Mutating a nanobody against a YhcN/YlaJ family lipoprotein

The surface this nanobody covers is a largely nonpolar patch where helices meet a set of strands, bordered by loops. It belongs to a YhcN/YlaJ family sporulation lipoprotein from Paenibacillus larvae. However plausible they look, the structures and binding effects described here are all computed, not measured.

The target sequence: MNNAQIATRLEQIAKSNPNVQKARCVVFGRTAIVGIDIKEDMKRSQVGSVKFSVAEALKKDPYGANSVVTADADVNKRISNILEETRKGRPITGFTTELSDIVGRIMPQLPRDTQIAPNTNMNSTPQDPASPGSAAQ

The starting nanobody: QVQLQESGGGLVQAGGSLRLSCAASGSTSSISSMGWYRQAPGKQRELVAVIFAEITFYADSVKGRFTISRDNAKNTVYLQMDSLRPEDTAVYYCNAKNLNADDTQYWGQGTQVTVSS

Computed backbone of the complex, before any changes:
């Protein structure tokens, strides 16, 4: 299956969710970024639920297991611009800087210092203060 | 369950280089991104670099000096650190994420990097 066929397949999976109005997918290497437009009357907490549901649906597909889903409107416009340029014949390799910036925007930028345990004060003596590296097991 | 094991930390003189490695083991088929975070004393943990498929991202403070790479067959990510500065001194943590799932991510135990003047 080529990249255009993969992109169409993943877009169809995303659009099968009734709360997704539009989807577009850029494929690069063995993974993809899937941008979704969600109904405008939804609250932010509902957007996260829809994004998660789409990600779960994509996970079931062999080509969707390594995709990432975004509902960010700015990112979606940037994905659409890349796709428009590739339709005009520009290779995807000409967009590596833009794709890097997109990845940086949709990945968590700052870690939470409480990923393992509740607040640790400077006076905490019975706890092991050197356990920062566990994401909630 | 995924376990991450960092190696390659140590003491290095300013201007020097180190290469960090992080090997993932366990149920690694679901990992879609790997990266490095660091935490200096008295500071919050911060993103250093992430690799997602063929795309990399770097914090501004390390662009041009650090390079992340990934060996998918070995489930190992590397951080080549060149032109090291004293402000790069931190504990460096490997991170792995399943980007298709509900916030599943994994952390290594950390490896100390100390850059002396």
């Amino acid at each position: 299956m080529n990249n255009a066929q993969i992109a169409t397949r993943l877009e169809q999976i995303a659009k099968s969710n009734p709360n997704v109005q539009k989807a577009r997918c850029v494929v690069f290497g063995r993974t993809a970024i899937v941008g979704i437009d969600i109904k405008e009357d939804m609250k932010r907490s509902q957007v996260g639920s829809v994004k998660f549901s789409v990600a779960e649906a994509l996970k079931k597909d062999p080509y969707g297991a390594n995709s990432v889903v975004t509902a960010d409107a700015d990112v979606n416009k940037r994905i659409s611009n890349i796709l428009e340029e590739t339709r005009k014949g520009r290779p995807i390799t000409g967009f590596t800087t833009e794709l890097s910036d997109i990845v940086g925007r949709i990945m968590p930028q700052l870690p939470r210092d409480t990923q393992i345990a509740p607040n640790t004060n400077m006076n905490s003596t019975p706890q092991d203060p050197a356990s920062p590296g566990s994401a909630a097991q | 369950q995924v376990q991450l094991q960092e190696s390659g930390g140590g003491l290095v003189q300013a201007g020097g280089s180190l290469r960090l490695s992080c090997a993932a083991s366990g149920s690694t088929s679901s990992i879609s991104s790997m990266g490095w975070y660091r935490q200096a004393p008295g500071k919050q943990r911060e993103l250093v670099a992430v690799i997602f498929a063929e795309i990399t991202f770097y914090a501004d403070s390390v662009k041009g000096r650090f390079t992340i790479s990934r060996d998918n067959a070995k489930n190992t990510v590397y951080l080549q650190m060149d032109s090291l500065r004293p402000e790069d001194t931190a504990v460096y943590y490997c991170n792995a994420k399943n980007l298709n799932a509900d916030d599943t991510q994994y952390w290594g135990q950390g490896t100390q990097v100390t850059v002396s003047s």

Residues are numbered sequentially along each chain, with no antibody numbering scheme. At the start, the binder's CDR2 supplies much of the contact: F52 rests on target T31, V68 and V103, and I55 on target F28, L99 and V103. From CDR3, K97 meets target P108, and the binder's own L99 meets V68 and M107. Every mutation is made in the binder, on the best design so far, which we call the working design.

1. With S33R in CDR1, predicted affinity stays level with the working design. The serine only grazes target M107, while the arginine lies against target S16, with the nanobody sitting in a different orientation. The new contact brings no clear advantage, so S33 stays.

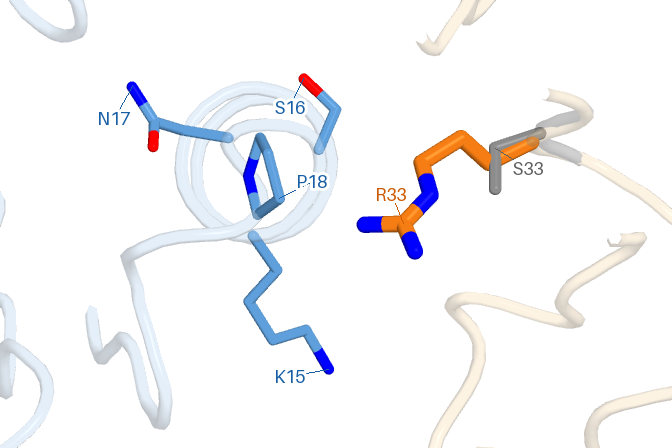
S33R near target K15, S16, N17 and P18, with the old side chain in gray, the new one in orange and target residues in blue. Dashes in these pictures mark polar contacts in a single prediction; the text goes by what most predictions agree on, which may be fewer bonds.

2. As a result of N100E in CDR3, predicted affinity is lost. The asparagine lightly brushes target A55, E56, K59, S67 and V68, and the glutamate variant cannot be placed reliably on the target. A longer, negatively charged side chain may fit poorly here, even with a lysine nearby.

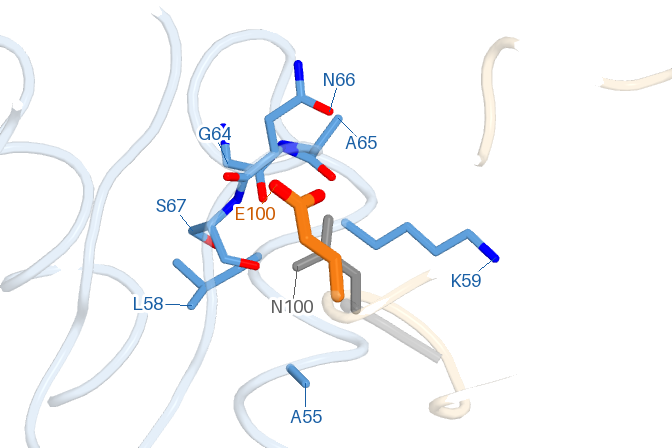
N100E overlaid on the earlier pose, beside target A55, K59, N66 and S67.

3. The N100Y variant is predicted to underperform the working design. An aromatic ring might fill out the asparagine's loose contacts, but no dependable binding arrangement emerges. Since tyrosine is neutral, charge alone is unlikely to explain this position's sensitivity.

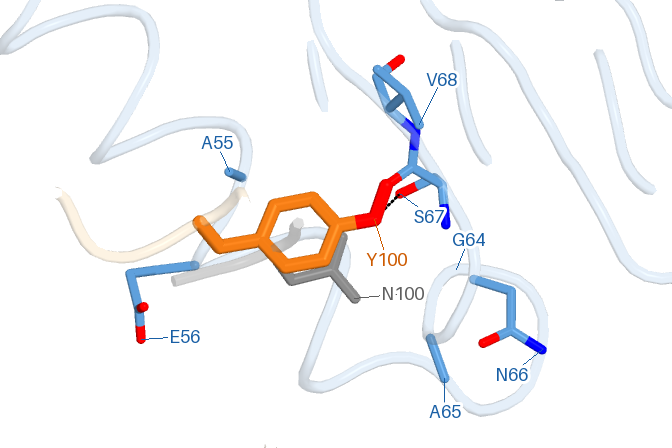
N100Y with target A55, E56, S67 and V68.

4. A design combining S32A and S33K in CDR1 with A101V in CDR3 is expected to bind less tightly than the working design. Beforehand, S32 has no lasting contact, S33 skims target M107 and A101 skims the target's F52. Afterward the binder's placement is uncertain, and the loss cannot be assigned to any one mutation.

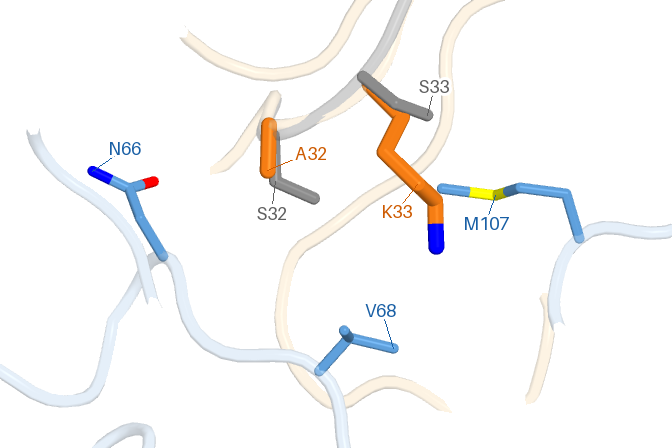
S33K and S32A overlaid on the earlier pose, near target N66, V68 and M107.

5. With S32N, E54M and N100T together, predicted affinity sinks below the working design. The set replaces the CDR2 glutamate that rests on target G29 and puts a branched side chain at position 100. The complex is too uncertain to show new contacts, and the effect of each mutation remains unknown.

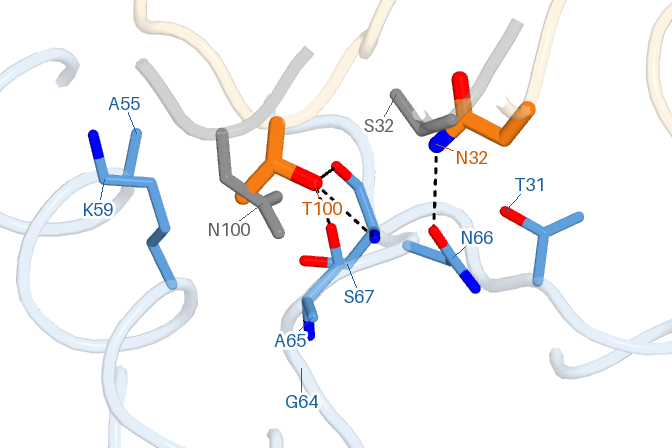
N100T and S32N with target T31, A55, K59 and S67.

6. The combination of F52P, N100I and D102E costs predicted affinity and leaves the binder without a well-defined position. Binder D102 has no regular partner to lose, but proline removes the ring covering target T31, V68 and V103 and constrains the CDR2 backbone. That is a plausible cause, though replacing N100 could matter as much.

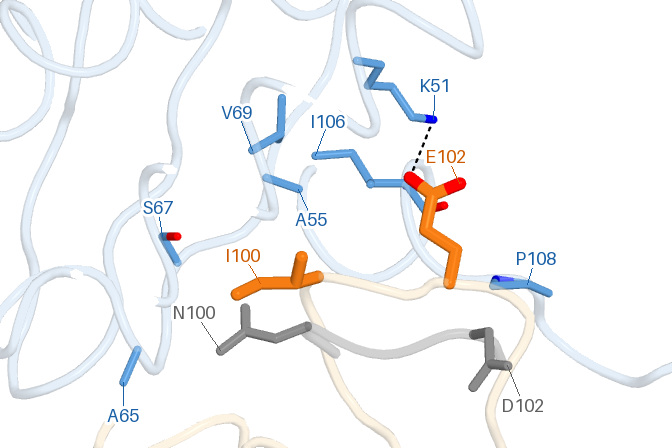
N100I and D102E with target K51, A55, S67 and V69.

7. The modelled binding of N98S, in CDR3, falls short of the working design. The asparagine makes only glancing contact with target K59, yet the serine variant has no trustworthy fit. So faint a contact does not explain the loss; perhaps N98 helps shape the loop.

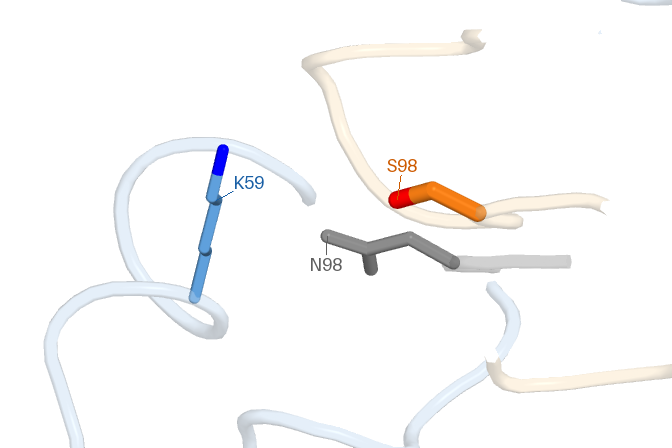
N98S beside target K59.

8. The F52Y variant is predicted to bind less tightly than the working design, and where it sits becomes unclear. Tyrosine adds only a hydroxyl to the ring lying on target T31, V68 and V103. This mostly nonpolar spot may lack either room or a hydrogen-bond partner for it.

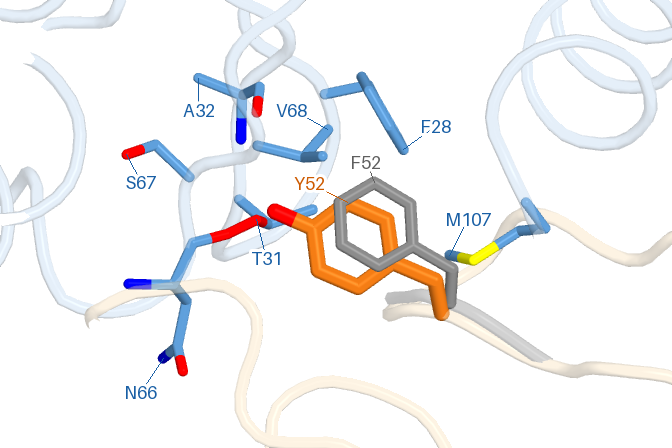
F52Y overlaid on the earlier pose, among target F28, T31, V68 and M107.

9. For N100L, computed affinity drops below the working design, again without a convincing complex. Leucine is close to asparagine in size but has no amide. With glutamate and tyrosine also faring worse, this suggests that the site by target A55 and S67 wants a side chain that is both small and polar.

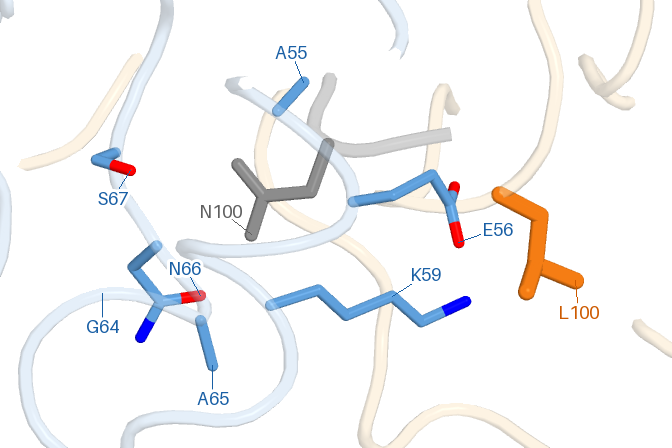
N100L overlaid on the earlier pose, near target A55, E56, K59 and S67.

10. Together, S32N, F57Y and K97R bring a large gain in predicted affinity. The binder shifts, and position 32 goes from no stable contact to a light touch on target S67. In CDR2, Y57 keeps the phenylalanine's contact with target G104, while in CDR3, R97 covers target M107 as well as P108. Arginine's broad, flat end may suit that loop, but no design separates the three effects. All three enter the working design.

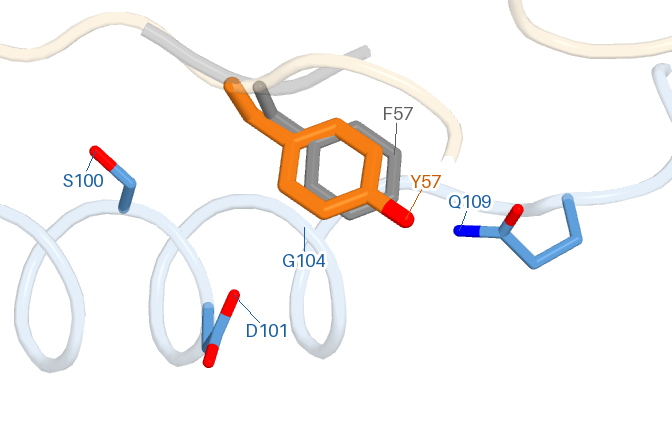
F57Y with target S100, D101, G104 and Q109.

11. In CDR3, D103E is predicted to bind on a par with the new working design. The aspartate forms a salt bridge with target R112, which the longer glutamate does not keep. As the binder moves, its framework R45 picks up target T114, possibly offsetting the loss. D103 stays.

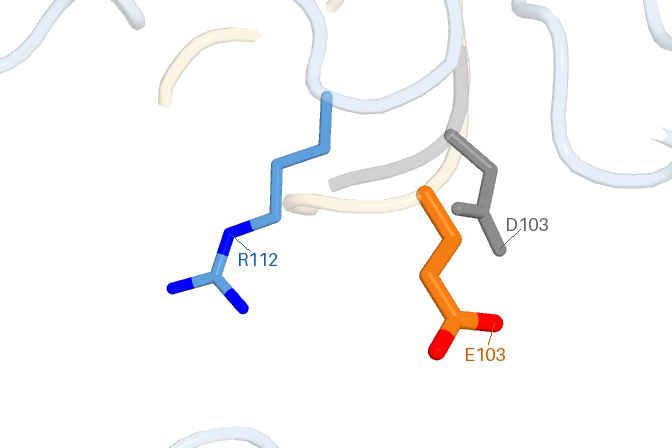
D103E near target R112.

12. A design with Y57N, N100R and D103S is expected to bind far less tightly, and it has no credible placement. It removes the ring on target G104, the charge paired with target R112, and N100, which in the working design lies against target A55 and V68 and hydrogen-bonds to the backbone of S67 and V69. A short amide is well suited to pairing with a strand like this, which may explain the earlier losses at position 100. Here, though, any of the three could contribute.

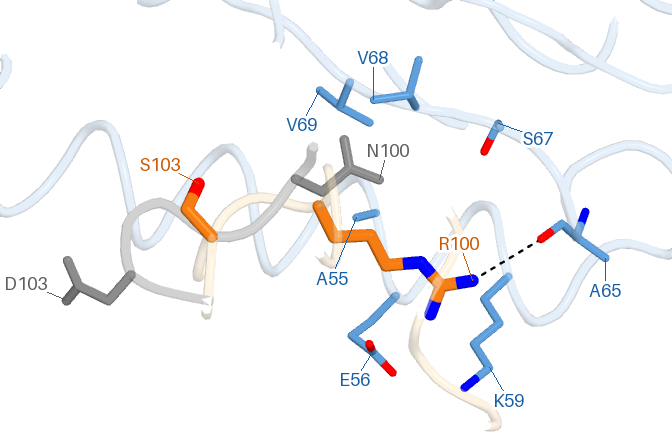
N100R and D103S with target A55, S67, V68 and V69.

13. With A53N in CDR2, modelled affinity is about the same as the working design's. The alanine rests on target T31 and N66, whereas the asparagine hydrogen-bonds to T31. The binder shifts and its F52 loses target S67, so the new bond may only replace lost packing. The mutation is not kept.

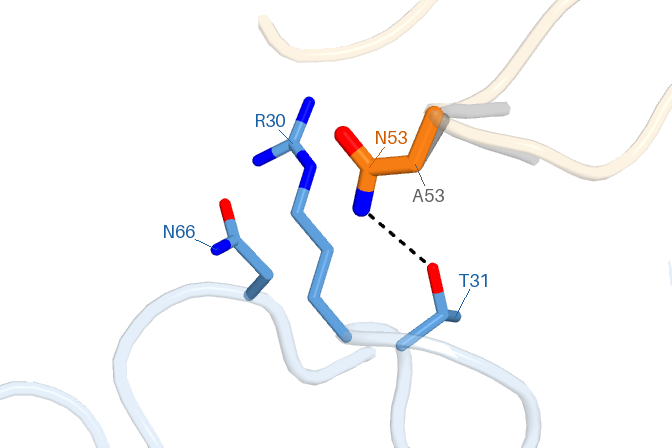
A53N with target R30, T31 and N66.

14. As a result of D102Q in CDR3, predicted affinity is neither gained nor lost. The backbone of D102 hydrogen-bonds to target R112, while Q102 has no persistent contact after the binder readjusts. That bond appears dispensable, and the working design is unchanged.

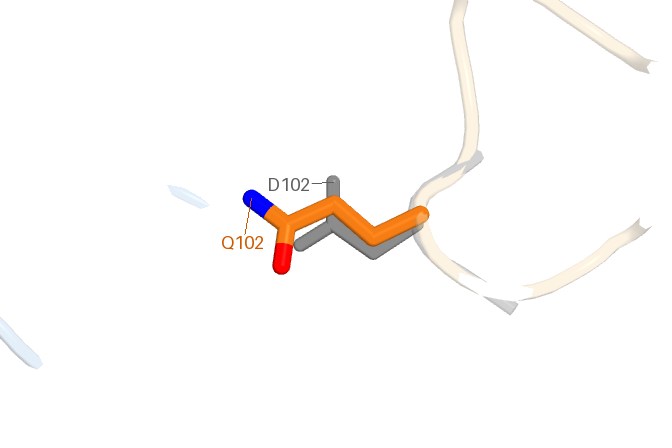
D102Q, with the old binder overlaid on the new pose and no target residue close enough to draw.

15. The L99W variant is predicted to underperform the working design by a wide margin. This CDR3 leucine nestles against target V68 and M107, and with tryptophan the binder finds no reliable seat. Both are hydrophobic, so the likely problem is a large, rigid ring in a space sized for leucine.

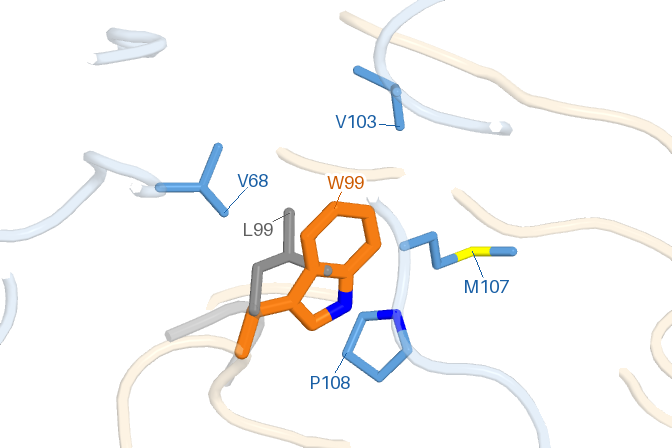
L99W among target V68, V103, M107 and P108.

16. The F52L variant is predicted to bind more tightly than the working design. The phenylalanine touches target T31, S67 and V68, while the leucine settles on V68 and V103. In the accompanying shift, binder L99 gains target I106 and binder A53 loses target N66. Read alongside F52Y, this suggests that a smaller nonpolar side chain fits the two valines better than a ring. F52L joins the working design.

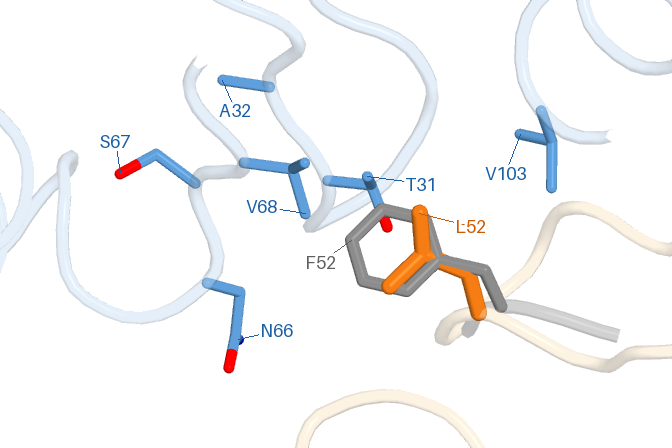
F52L with target T31, S67, V68 and V103.

17. With A53G, predicted affinity rises above the working design. Alanine and glycine both just brush target T31, so the local contact does not explain the gain. The binder shifts, however, and its Y57 now reaches target V103. Glycine may let CDR2 bend in a way that alanine and asparagine do not. The mutation is kept.

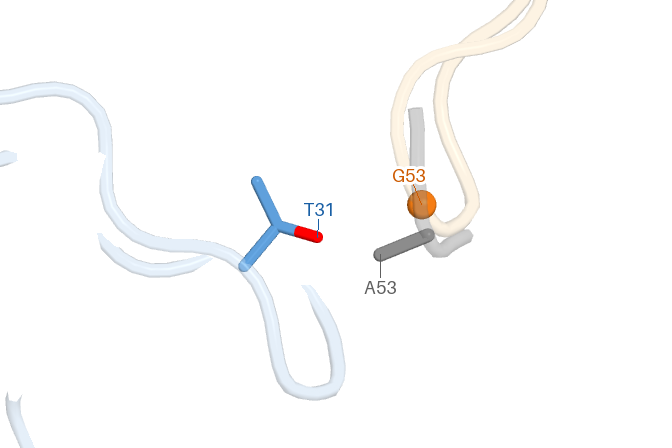
A53G beside target T31.

The best design carries S32N, F52L, A53G, F57Y and K97R. It is predicted to bind far better than the starting nanobody, with a confidently modelled interface.

Its sequence: QVQLQESGGGLVQAGGSLRLSCAASGSTSSINSMGWYRQAPGKQRELVAVILGEITYYADSVKGRFTISRDNAKNTVYLQMDSLRPEDTAVYYCNARNLNADDTQYWGQGTQVTVSS

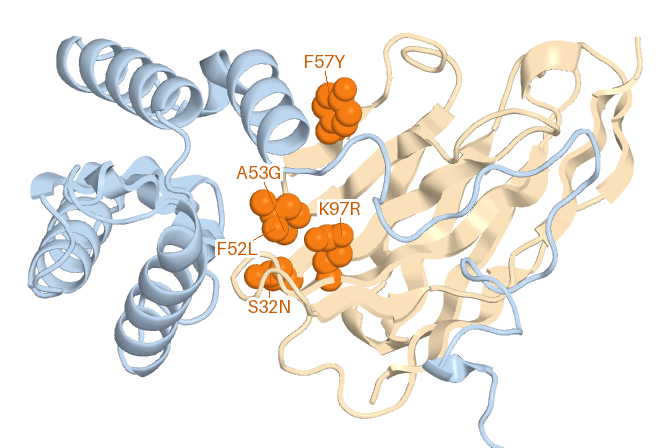
The whole final complex, with the target in pale blue, the binder in pale orange and the side chains that differ from the start as orange spheres.

What the predictions favor is a core of medium-sized hydrophobic side chains. Binder L52 covers target T31, V68 and V103, and binder L99 covers V68, I106 and M107. Binder I55, never varied, lies on target F28, L99 and V103. Glycine is preferred at binder position 53. Y57 on target V103 and G104 and R97 on target M107 and P108 flank this core, though their benefit is seen only as a set with N32.

Beside the core, the predictions favor asparagine at binder position 100, hydrogen-bonded to the backbone of target S67 and V69. The final model also has binder E54 hydrogen-bonding to target T31 and the R30 backbone, and framework residues lining the target loop from M107 to P111. Binder positions 102 and 103 tolerate the conservative changes tried, although D102 ends up in a salt bridge with target K51. The changes to avoid are tyrosine at binder position 52, tryptophan at 99, serine at 98 and replacement of N100, since every design that alters that asparagine is predicted to bind less well.